# Minibinder substitutions against a zinc ribbon domain-containing protein

The target was the zinc ribbon domain-containing protein from a Planctomycetaceae bacterium.

Target sequence: MDNPLDQFPLTEAAAAAERANSKGQRLEIEFSSLKKQHQQLRLMCQALWELLRERAKFEDVALTSKMYDIQERQKSAQKQQIACEGCGRDNAANRQKCLYCGAELEDYDPFA

Starting binder sequence: DFEMQRLFLMAILEFAIESGLKDIQKQAKKALRKNARQARRYDRLMRRLMRLLNGEDDDEEDEEEEEEDDQ

Structure prediction before any mutation:
């Protein structure tokens, strides 16, 4: 402790570390705030489901099935890609021409 | 987390539409907007975290660190 180097050499390095640490602490506070907001919105979602269920007589398993169906629809739309024969790169299946080389895409599907 | 909540809200919205429950439709749409806003905030916070970590690394910090040191 009586080493002067412990008191003097840290000025610039300590200041830089403190600035980085302060920014990290603020970010942690922001993430924690966001987590709380997410939980509050989750409670609202549950309340909406309970109101919907009471008025329309849905079962909880119907909700889970619908969520799965929506997720699969979205995955199919995003993952539906075709490879360009000209350059070999993947393109969205609803494109008529390759984004990268401009060649016609033979497996084009406008409904993707 | 945000995607699962989004799926939940989309399911509620689809059921409310099928059932003709316009008040629940409106609230589900509002909740979807809040979900999207929170997801964008999360992305911004992640980018800030990455800049903080990479801003002290060689790629971007070399330029910014030199400017700050010159001041």
């Amino acid at each position: 402790m009586d080493n002067p180097l412990d008191q003097f050499p840290l000025t610039e390095a300590a200041a830089a570390a403190e600035r980085a640490n302060s920014k990290g602490q603020r970010l942690e506070i922001e993430f924690s705030s966001l987590k709380k907001q997410h939980q509050q919105l989750r409670l609202m979602c549950q309340a909406l489901w309970e109101l919907l269920r009471e008025r329309a007589k849905f079962e909880d398993v119907a909700l889970t099935s619908k969520m799965y169906d929506i997720q699969e629809r979205q995955k199919s739309a995003q993952k539906q890609q075709i490879a360009c024969e000209g350059c070999g790169r993947d393109n969205a299946a609803n494109r008529q021409k390759c984004l990268y080389c401009g060649a016609e895409l033979e497996d084009y599907d406008p409904f993707a | 987390d945000f995607e699962m909540q989004r799926l939940f809200l989309m399911a509620i919205l689809e059921f409310a539409i099928e059932s003709g429950l316009k008040d629940i439709q409106k609230q589900a749409k509002k909740a979807l907007r809040k979900n999207a806003r929170q997801a964008r905030r999360y992305d911004r916070l992640m980018r800030r975290l990455m800049r903080l970590l990479n801003g002290e690394d060689d790629d971007e910090e070399d330029e910014e660190e030199e400017e700050e040191d010159d001041q």

All structures and outcomes here were computational predictions, and no binding was measured.

## Charged contacts and their neighbours

Trial 1 made p.Arg41Lys in the binder's helix 2, where arginine formed a salt bridge with target Glu30, lay against Leu34 and hydrogen-bonded to Gln37. Predicted binding was about the same, so the starting design remained the incumbent, the best so far and the base for the next trial. Lysine kept only the salt bridge, suggesting that a positive charge was enough here.

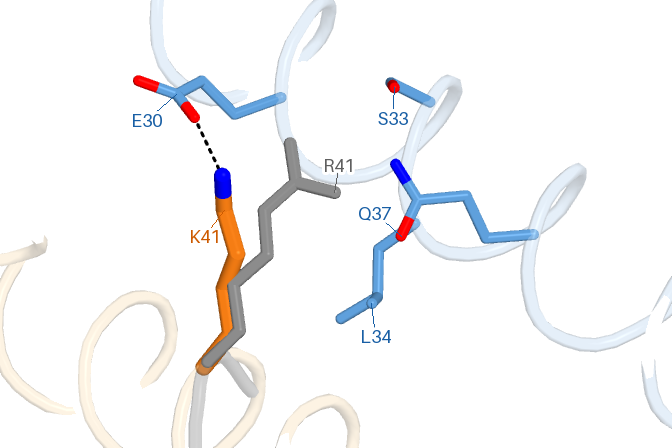
Binder p.Arg41Lys, with the old side chain in gray, the new one in orange and target Glu30, Leu34 and Gln37 in blue. Throughout, dashed lines are the polar contacts of just the one model drawn; only those that persist from model to model count as bonds in the text.

In trial 2, p.Glu14Asp shortened a helix 1 side chain that paired with target Lys66 and Arg73 and touched Ile70. Expected affinity hardly moved, and the incumbent stayed. Aspartate still reached those positive partners, which probably made up for losing Ile70.

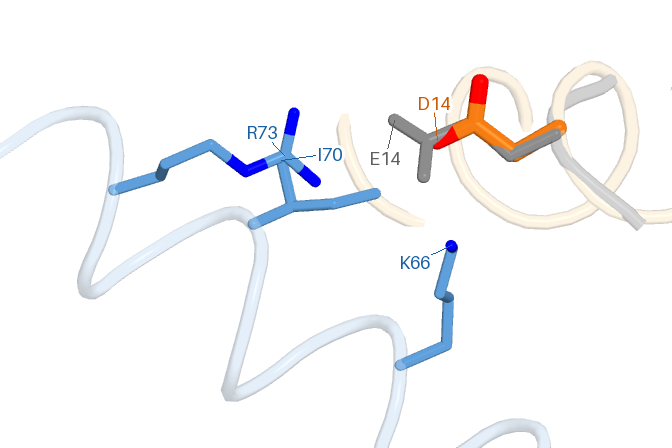
Binder p.Glu14Asp beside target Lys66, Ile70 and Arg73.

Trial 3 introduced p.Leu7Asp in helix 1, replacing a leucine that rested on target Met67, Ile70 and Gln71. The substitution was predicted to leave binding much as it was, and was dropped. Aspartate retained target Ile70 and hydrogen-bonded to Gln74, perhaps offsetting the lost hydrophobic contact.

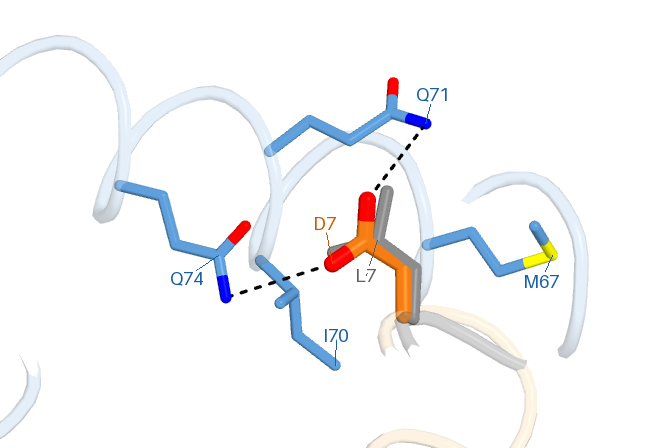
Binder p.Leu7Asp among target Met67, Ile70, Gln71 and Gln74.

Trial 4 combined p.Glu14Arg, reversing the charge facing target Lys66 and Arg73, with p.Leu52Ile, at a helix 2 position touching target Ala20 and Lys23. No real change in affinity was expected, and neither was kept. Arginine lay against target Lys66 and Phe111, close to the like charge of Arg73, while isoleucine kept only target Lys23. Binder Ala31 also met target Met44. The salt bridges at position 14 appeared dispensable, although the new contacts could have masked a cost.

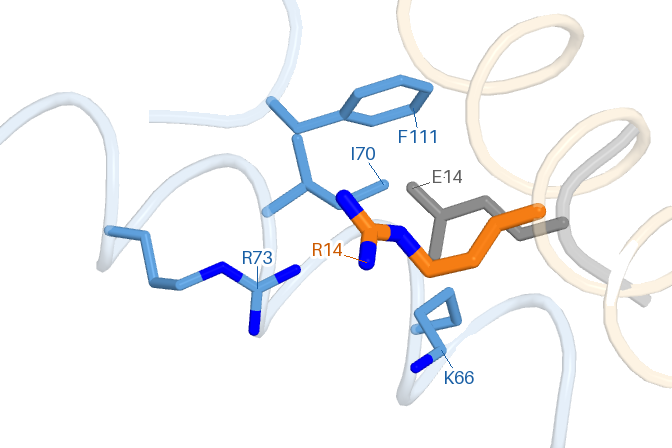
Binder p.Glu14Arg with target Lys66, Ile70, Arg73 and Phe111.

## The N-terminus, helices and connecting loop

Trial 5 paired p.Asp1Ser with p.Gln27Ala. The binder's N-terminal aspartate had made a backbone hydrogen bond to target His38, and its helix 2 glutamine had leaned on target Leu48. Together they were predicted to improve binding, and this design became the incumbent. Serine only grazed target Gln7 and His38, alanine still touched target Leu48, and binder Phe2 lost target Leu34. Small, nonpolar and helix-favoring, alanine may have suited the neighbouring leucine better, but neither substitution was tested alone.

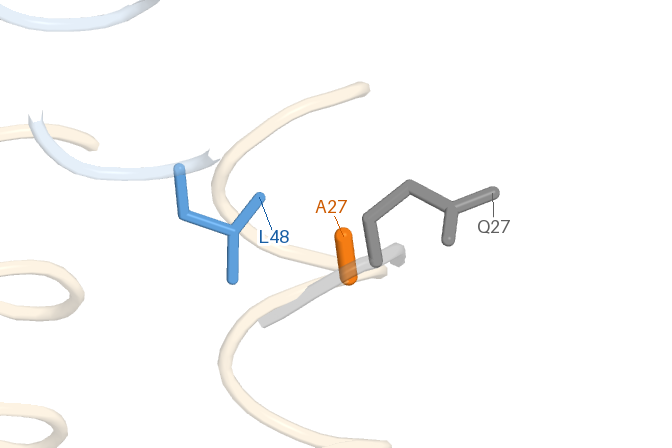
Binder p.Gln27Ala next to target Leu48.

In trial 6, p.Ala16Ile enlarged a helix 1 residue that brushed target Leu52, while p.Leu49Pro replaced a helix 2 residue contacting target Ala13, Leu27 and Phe31. The pair was expected to reduce affinity and was discarded. Isoleucine settled against target Leu52, but proline had no lasting target contact. Binder Glu14, Phe15 and Ile24 lost packing against target Lys66, Trp49 and Leu52, respectively. Proline lacks the backbone hydrogen-bond donor that a helix needs, making it the likelier cause, though crowding by isoleucine remained possible.

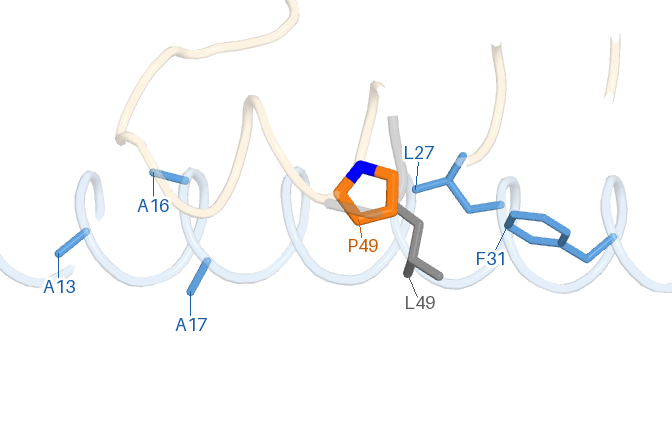
Binder p.Leu49Pro near target Ala13, Leu27 and Phe31.

Trial 7 changed the same leucine with p.Leu49Gln and added p.Phe2Tyr, whose original helix 1 ring lay on target His38. Binding was predicted to be similar, leaving the incumbent in place. Tyrosine kept target His38, glutamine kept only target Phe31, and binder Gln38 gained a hydrogen bond to the target His38 backbone. Position 49 therefore seemed not to require leucine's full hydrophobic contact.

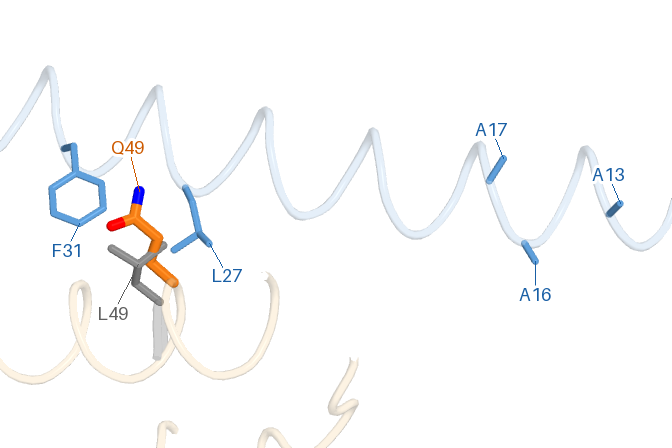
Binder p.Leu49Gln near target Ala13, Leu27 and Phe31.

Trial 8 brought together p.Glu3Met and p.Leu21Gly. The helix 1 glutamate had skimmed target Gln74, and the leucine, in the loop between the helices, had rested on target Arg55. These substitutions were predicted to impair binding and were not retained. Methionine found no steady partner, and glycine scarcely reached Arg55. Binder Gln5 shifted its contacts from target Leu41 and Cys45 toward His38, and binder Phe8 also lost Cys45. Glycine may have both removed a useful contact and loosened the loop, although its effect was not isolated.

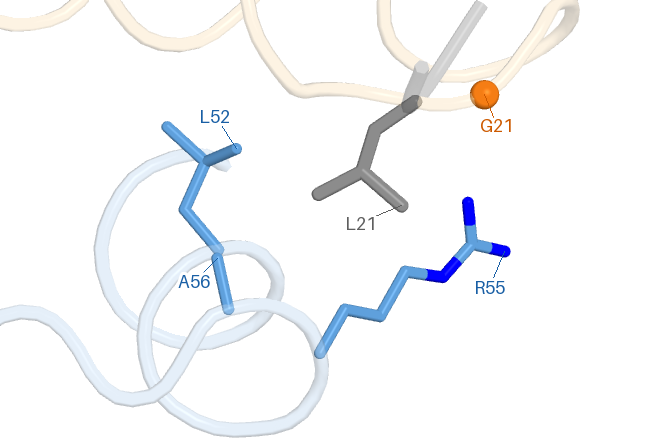
Binder p.Leu21Gly with target Leu52, Arg55 and Ala56.

## The face of helix 1

In trial 9, p.Glu14Ser removed the carboxylate side chain that bridged to target Lys66 and Arg73 and lay along Ile70. Expected affinity was essentially unchanged, and the incumbent stood. Serine made only a glancing contact with Lys66. As in trial 4, these salt bridges seemed to add little, perhaps because pairing charges costs them favorable interactions with water.

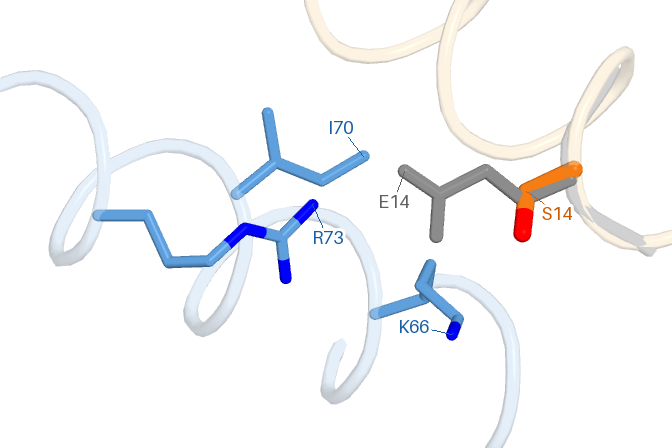
Binder p.Glu14Ser facing target Lys66, Ile70 and Arg73.

Trial 10 made p.Phe8Gln, replacing a ring set among target Cys45, Trp49, Leu63 and Met67. This was expected to enhance affinity, and it joined the incumbent. Glutamine touched only target Met67, which binder Met4 and Leu7 now contacted too, while some packing elsewhere lapsed, including binder Phe15 against target Leu63. Despite its hydrophobic surroundings, the ring may have been too bulky for the helix to sit comfortably.

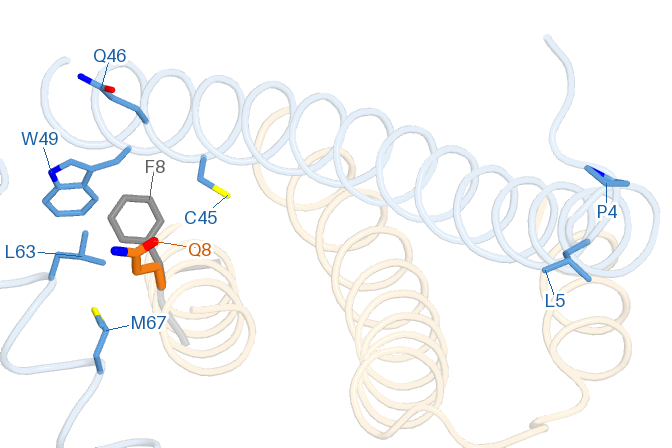
Binder p.Phe8Gln among target Cys45, Trp49, Leu63 and Met67.

## Helix 2 and the acidic tail

Trial 11 applied p.Arg41Lys to the new incumbent, whose arginine still engaged target Glu30, Leu34 and Gln37. Predicted binding stayed level, so arginine remained. Lysine held Glu30 and Leu34, while binder Arg48 and Asp57 gained salt bridges to target Glu30 and Lys23, respectively. The hydrogen bond to target Gln37 again looked optional.

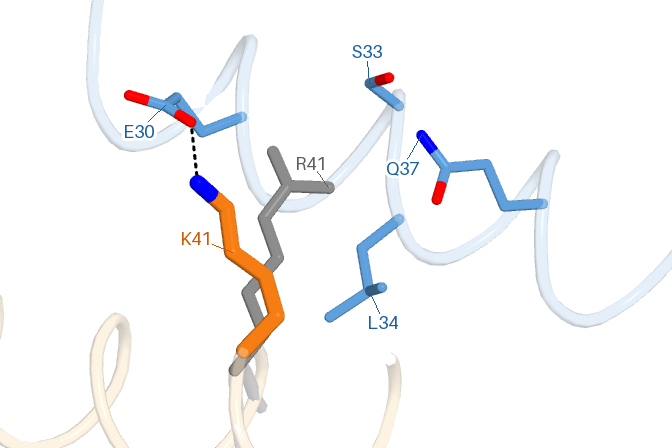
Binder p.Arg41Lys beside target Glu30, Leu34 and Gln37.

In trial 12, p.Asp58Pro altered a tail residue at the very edge of contact with target Lys23. It had little effect on expected affinity and was set aside. Proline lay against Lys23, and binder Asp57 formed a salt bridge with that lysine. A loop probably accommodated proline more easily than a helix would.

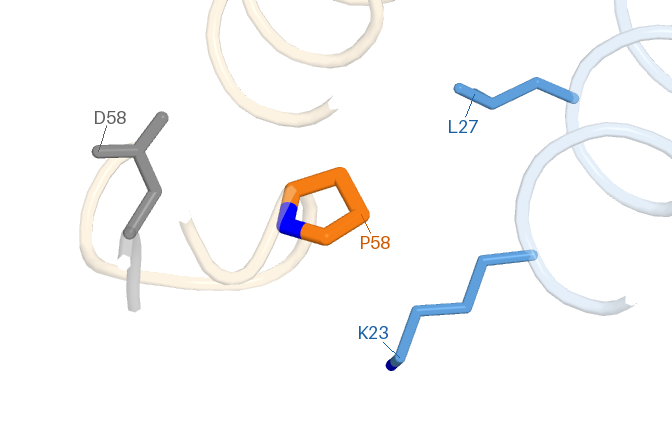
Binder p.Asp58Pro near target Lys23 and Leu27, with the old binder superimposed on the new pose.

Trial 13 combined p.Leu49Phe, where leucine now touched only target Phe31, with p.Glu67Arg, at a tail position without a stable partner. The pair was predicted to neither improve nor impair binding, and was not adopted. Phenylalanine also met only Phe31, and arginine remained unengaged, so the extra bulk and reversed charge apparently found nothing to act on.

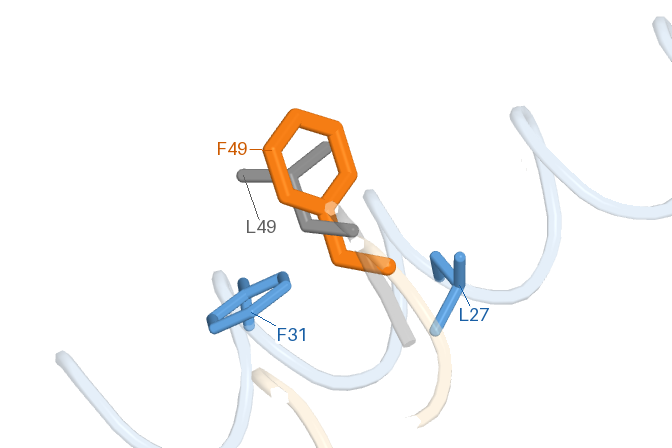
Binder p.Leu49Phe alongside target Leu27 and Phe31.

## Helix 1 and the adjoining loop

Trial 14 placed p.Met10Trp where methionine had lain across target Ile70. Affinity was expected to be comparable, and the incumbent was kept. Tryptophan contacted the same isoleucine, and binder Glu14 regained packing against target Lys66. The larger ring seemed to have no pocket to fill.

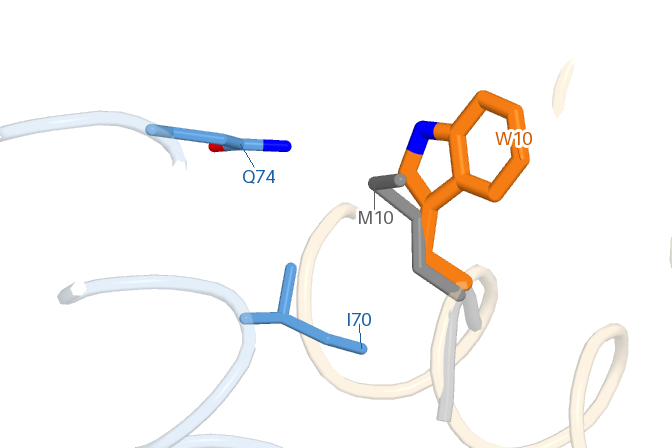
Binder p.Met10Trp beside target Ile70 and Gln74.

In trial 15, p.Ala11Asn changed a helix 1 residue tucked against target Lys66, and p.Leu21Phe changed the loop residue on target Arg55. The prediction was for impaired binding, so both were rejected. Phenylalanine reached target Leu52 as well as Arg55, but asparagine had no consistent contact. Binder Met4 and Leu7 lost target Met67, and binder Arg6 lost its hydrogen bond to target Gln74. A larger, polar residue at position 11 may have unseated helix 1, though the loop substitution could have contributed.

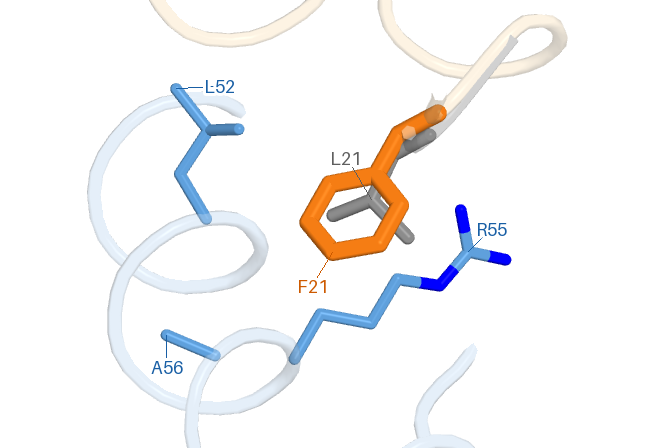
Binder p.Leu21Phe near target Leu52, Arg55 and Ala56, with the old binder superimposed on the new pose.

Trial 16 made p.Phe15Leu, where the helix 1 ring was surrounded by target Trp49, Leu52, Phe58, Ala62 and Lys66. Leucine was predicted to improve binding and entered the incumbent. It touched just target Phe58 and Lys66, while binder Ala11 gained target Met67 and binder Glu14 lay against Lys66 again. Binder Met4 and Arg6 lost target Met67 and Gln74, respectively. The smaller side chain plausibly let the middle of the helix settle, although the contacts alone did not explain the gain.

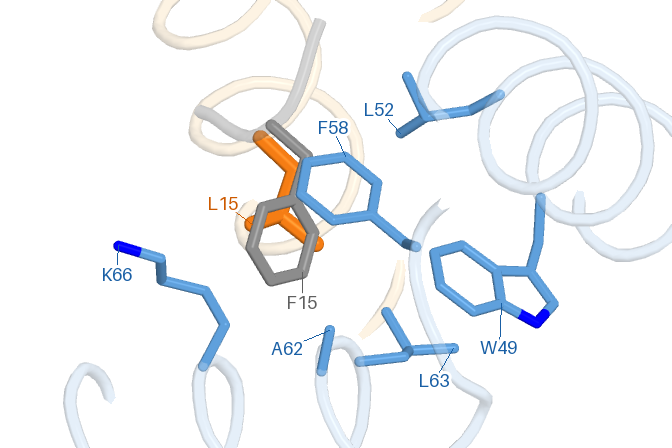
Binder p.Phe15Leu among target Trp49, Leu52, Phe58, Ala62 and Lys66.

Trial 17 introduced p.Leu21Asp at the loop leucine resting on target Arg55. Expected affinity remained about level, and leucine stayed. Aspartate formed a salt bridge with Arg55 as binder Asp23 lost its own, suggesting an exchange of partners with little net benefit. Binder Leu15 also gained target Trp49 and Ala62, and binder Ser19 reached target Phe58.

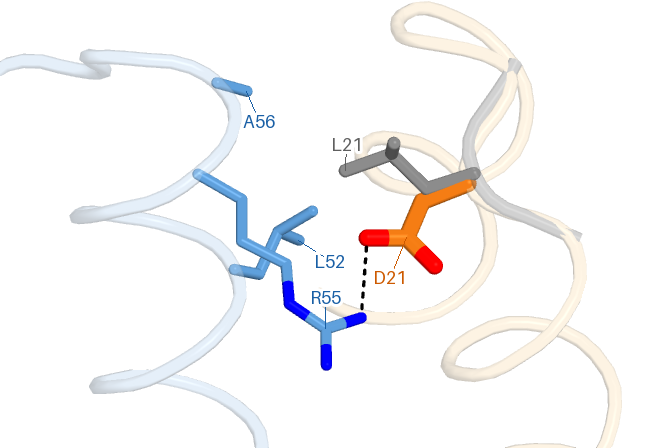
Binder p.Leu21Asp with target Leu52, Arg55 and Ala56.

## The interface as a whole

The best design came from trial 16 and carried p.Asp1Ser, p.Phe8Gln, p.Phe15Leu and p.Gln27Ala. Together, these were predicted to improve binding greatly over the start.

Final binder sequence: SFEMQRLQLMAILELAIESGLKDIQKAAKKALRKNARQARRYDRLMRRLMRLLNGEDDDEEDEEEEEEDDQ

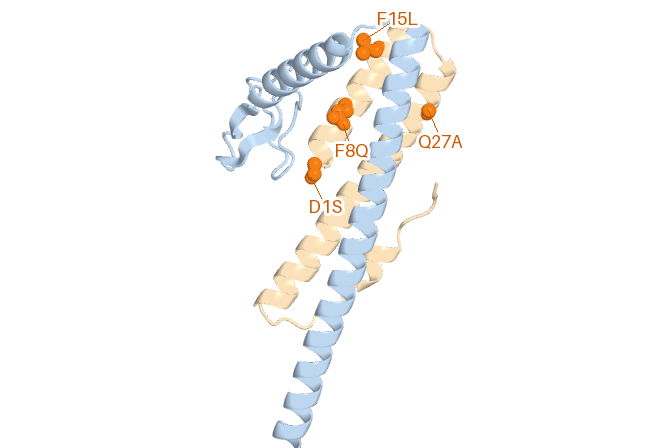
The final complex, with the target in pale blue, the binder in pale orange and side chains differing from the start as orange spheres.

The predictions favored modestly sized side chains against the target's hydrophobic surface. Binder Ala11, Ile12, Leu15, Ala16, Ile24 and Ala27 covered target Leu48, Trp49, Leu51, Leu52, Phe58 and Met67. The clearest preferences, each tested alone, were glutamine at binder position 8 and leucine at 15 over phenylalanine, even though the rings touched more of the target. Further along helix 2, binder Tyr42, Leu45 and Met46 gathered around target Phe31, but were never varied.

Other binder positions were permissive in the models. Position 41 accepted either arginine or lysine, 14 accepted acidic, basic or neutral residues, and 21 accepted leucine or aspartate against target Arg55. Larger rings at 10 and 49 brought no evident gain. The predictions argued for avoiding proline within helix 2, glycine at 21 and a larger polar residue at 11, though each of these warnings came from a paired substitution.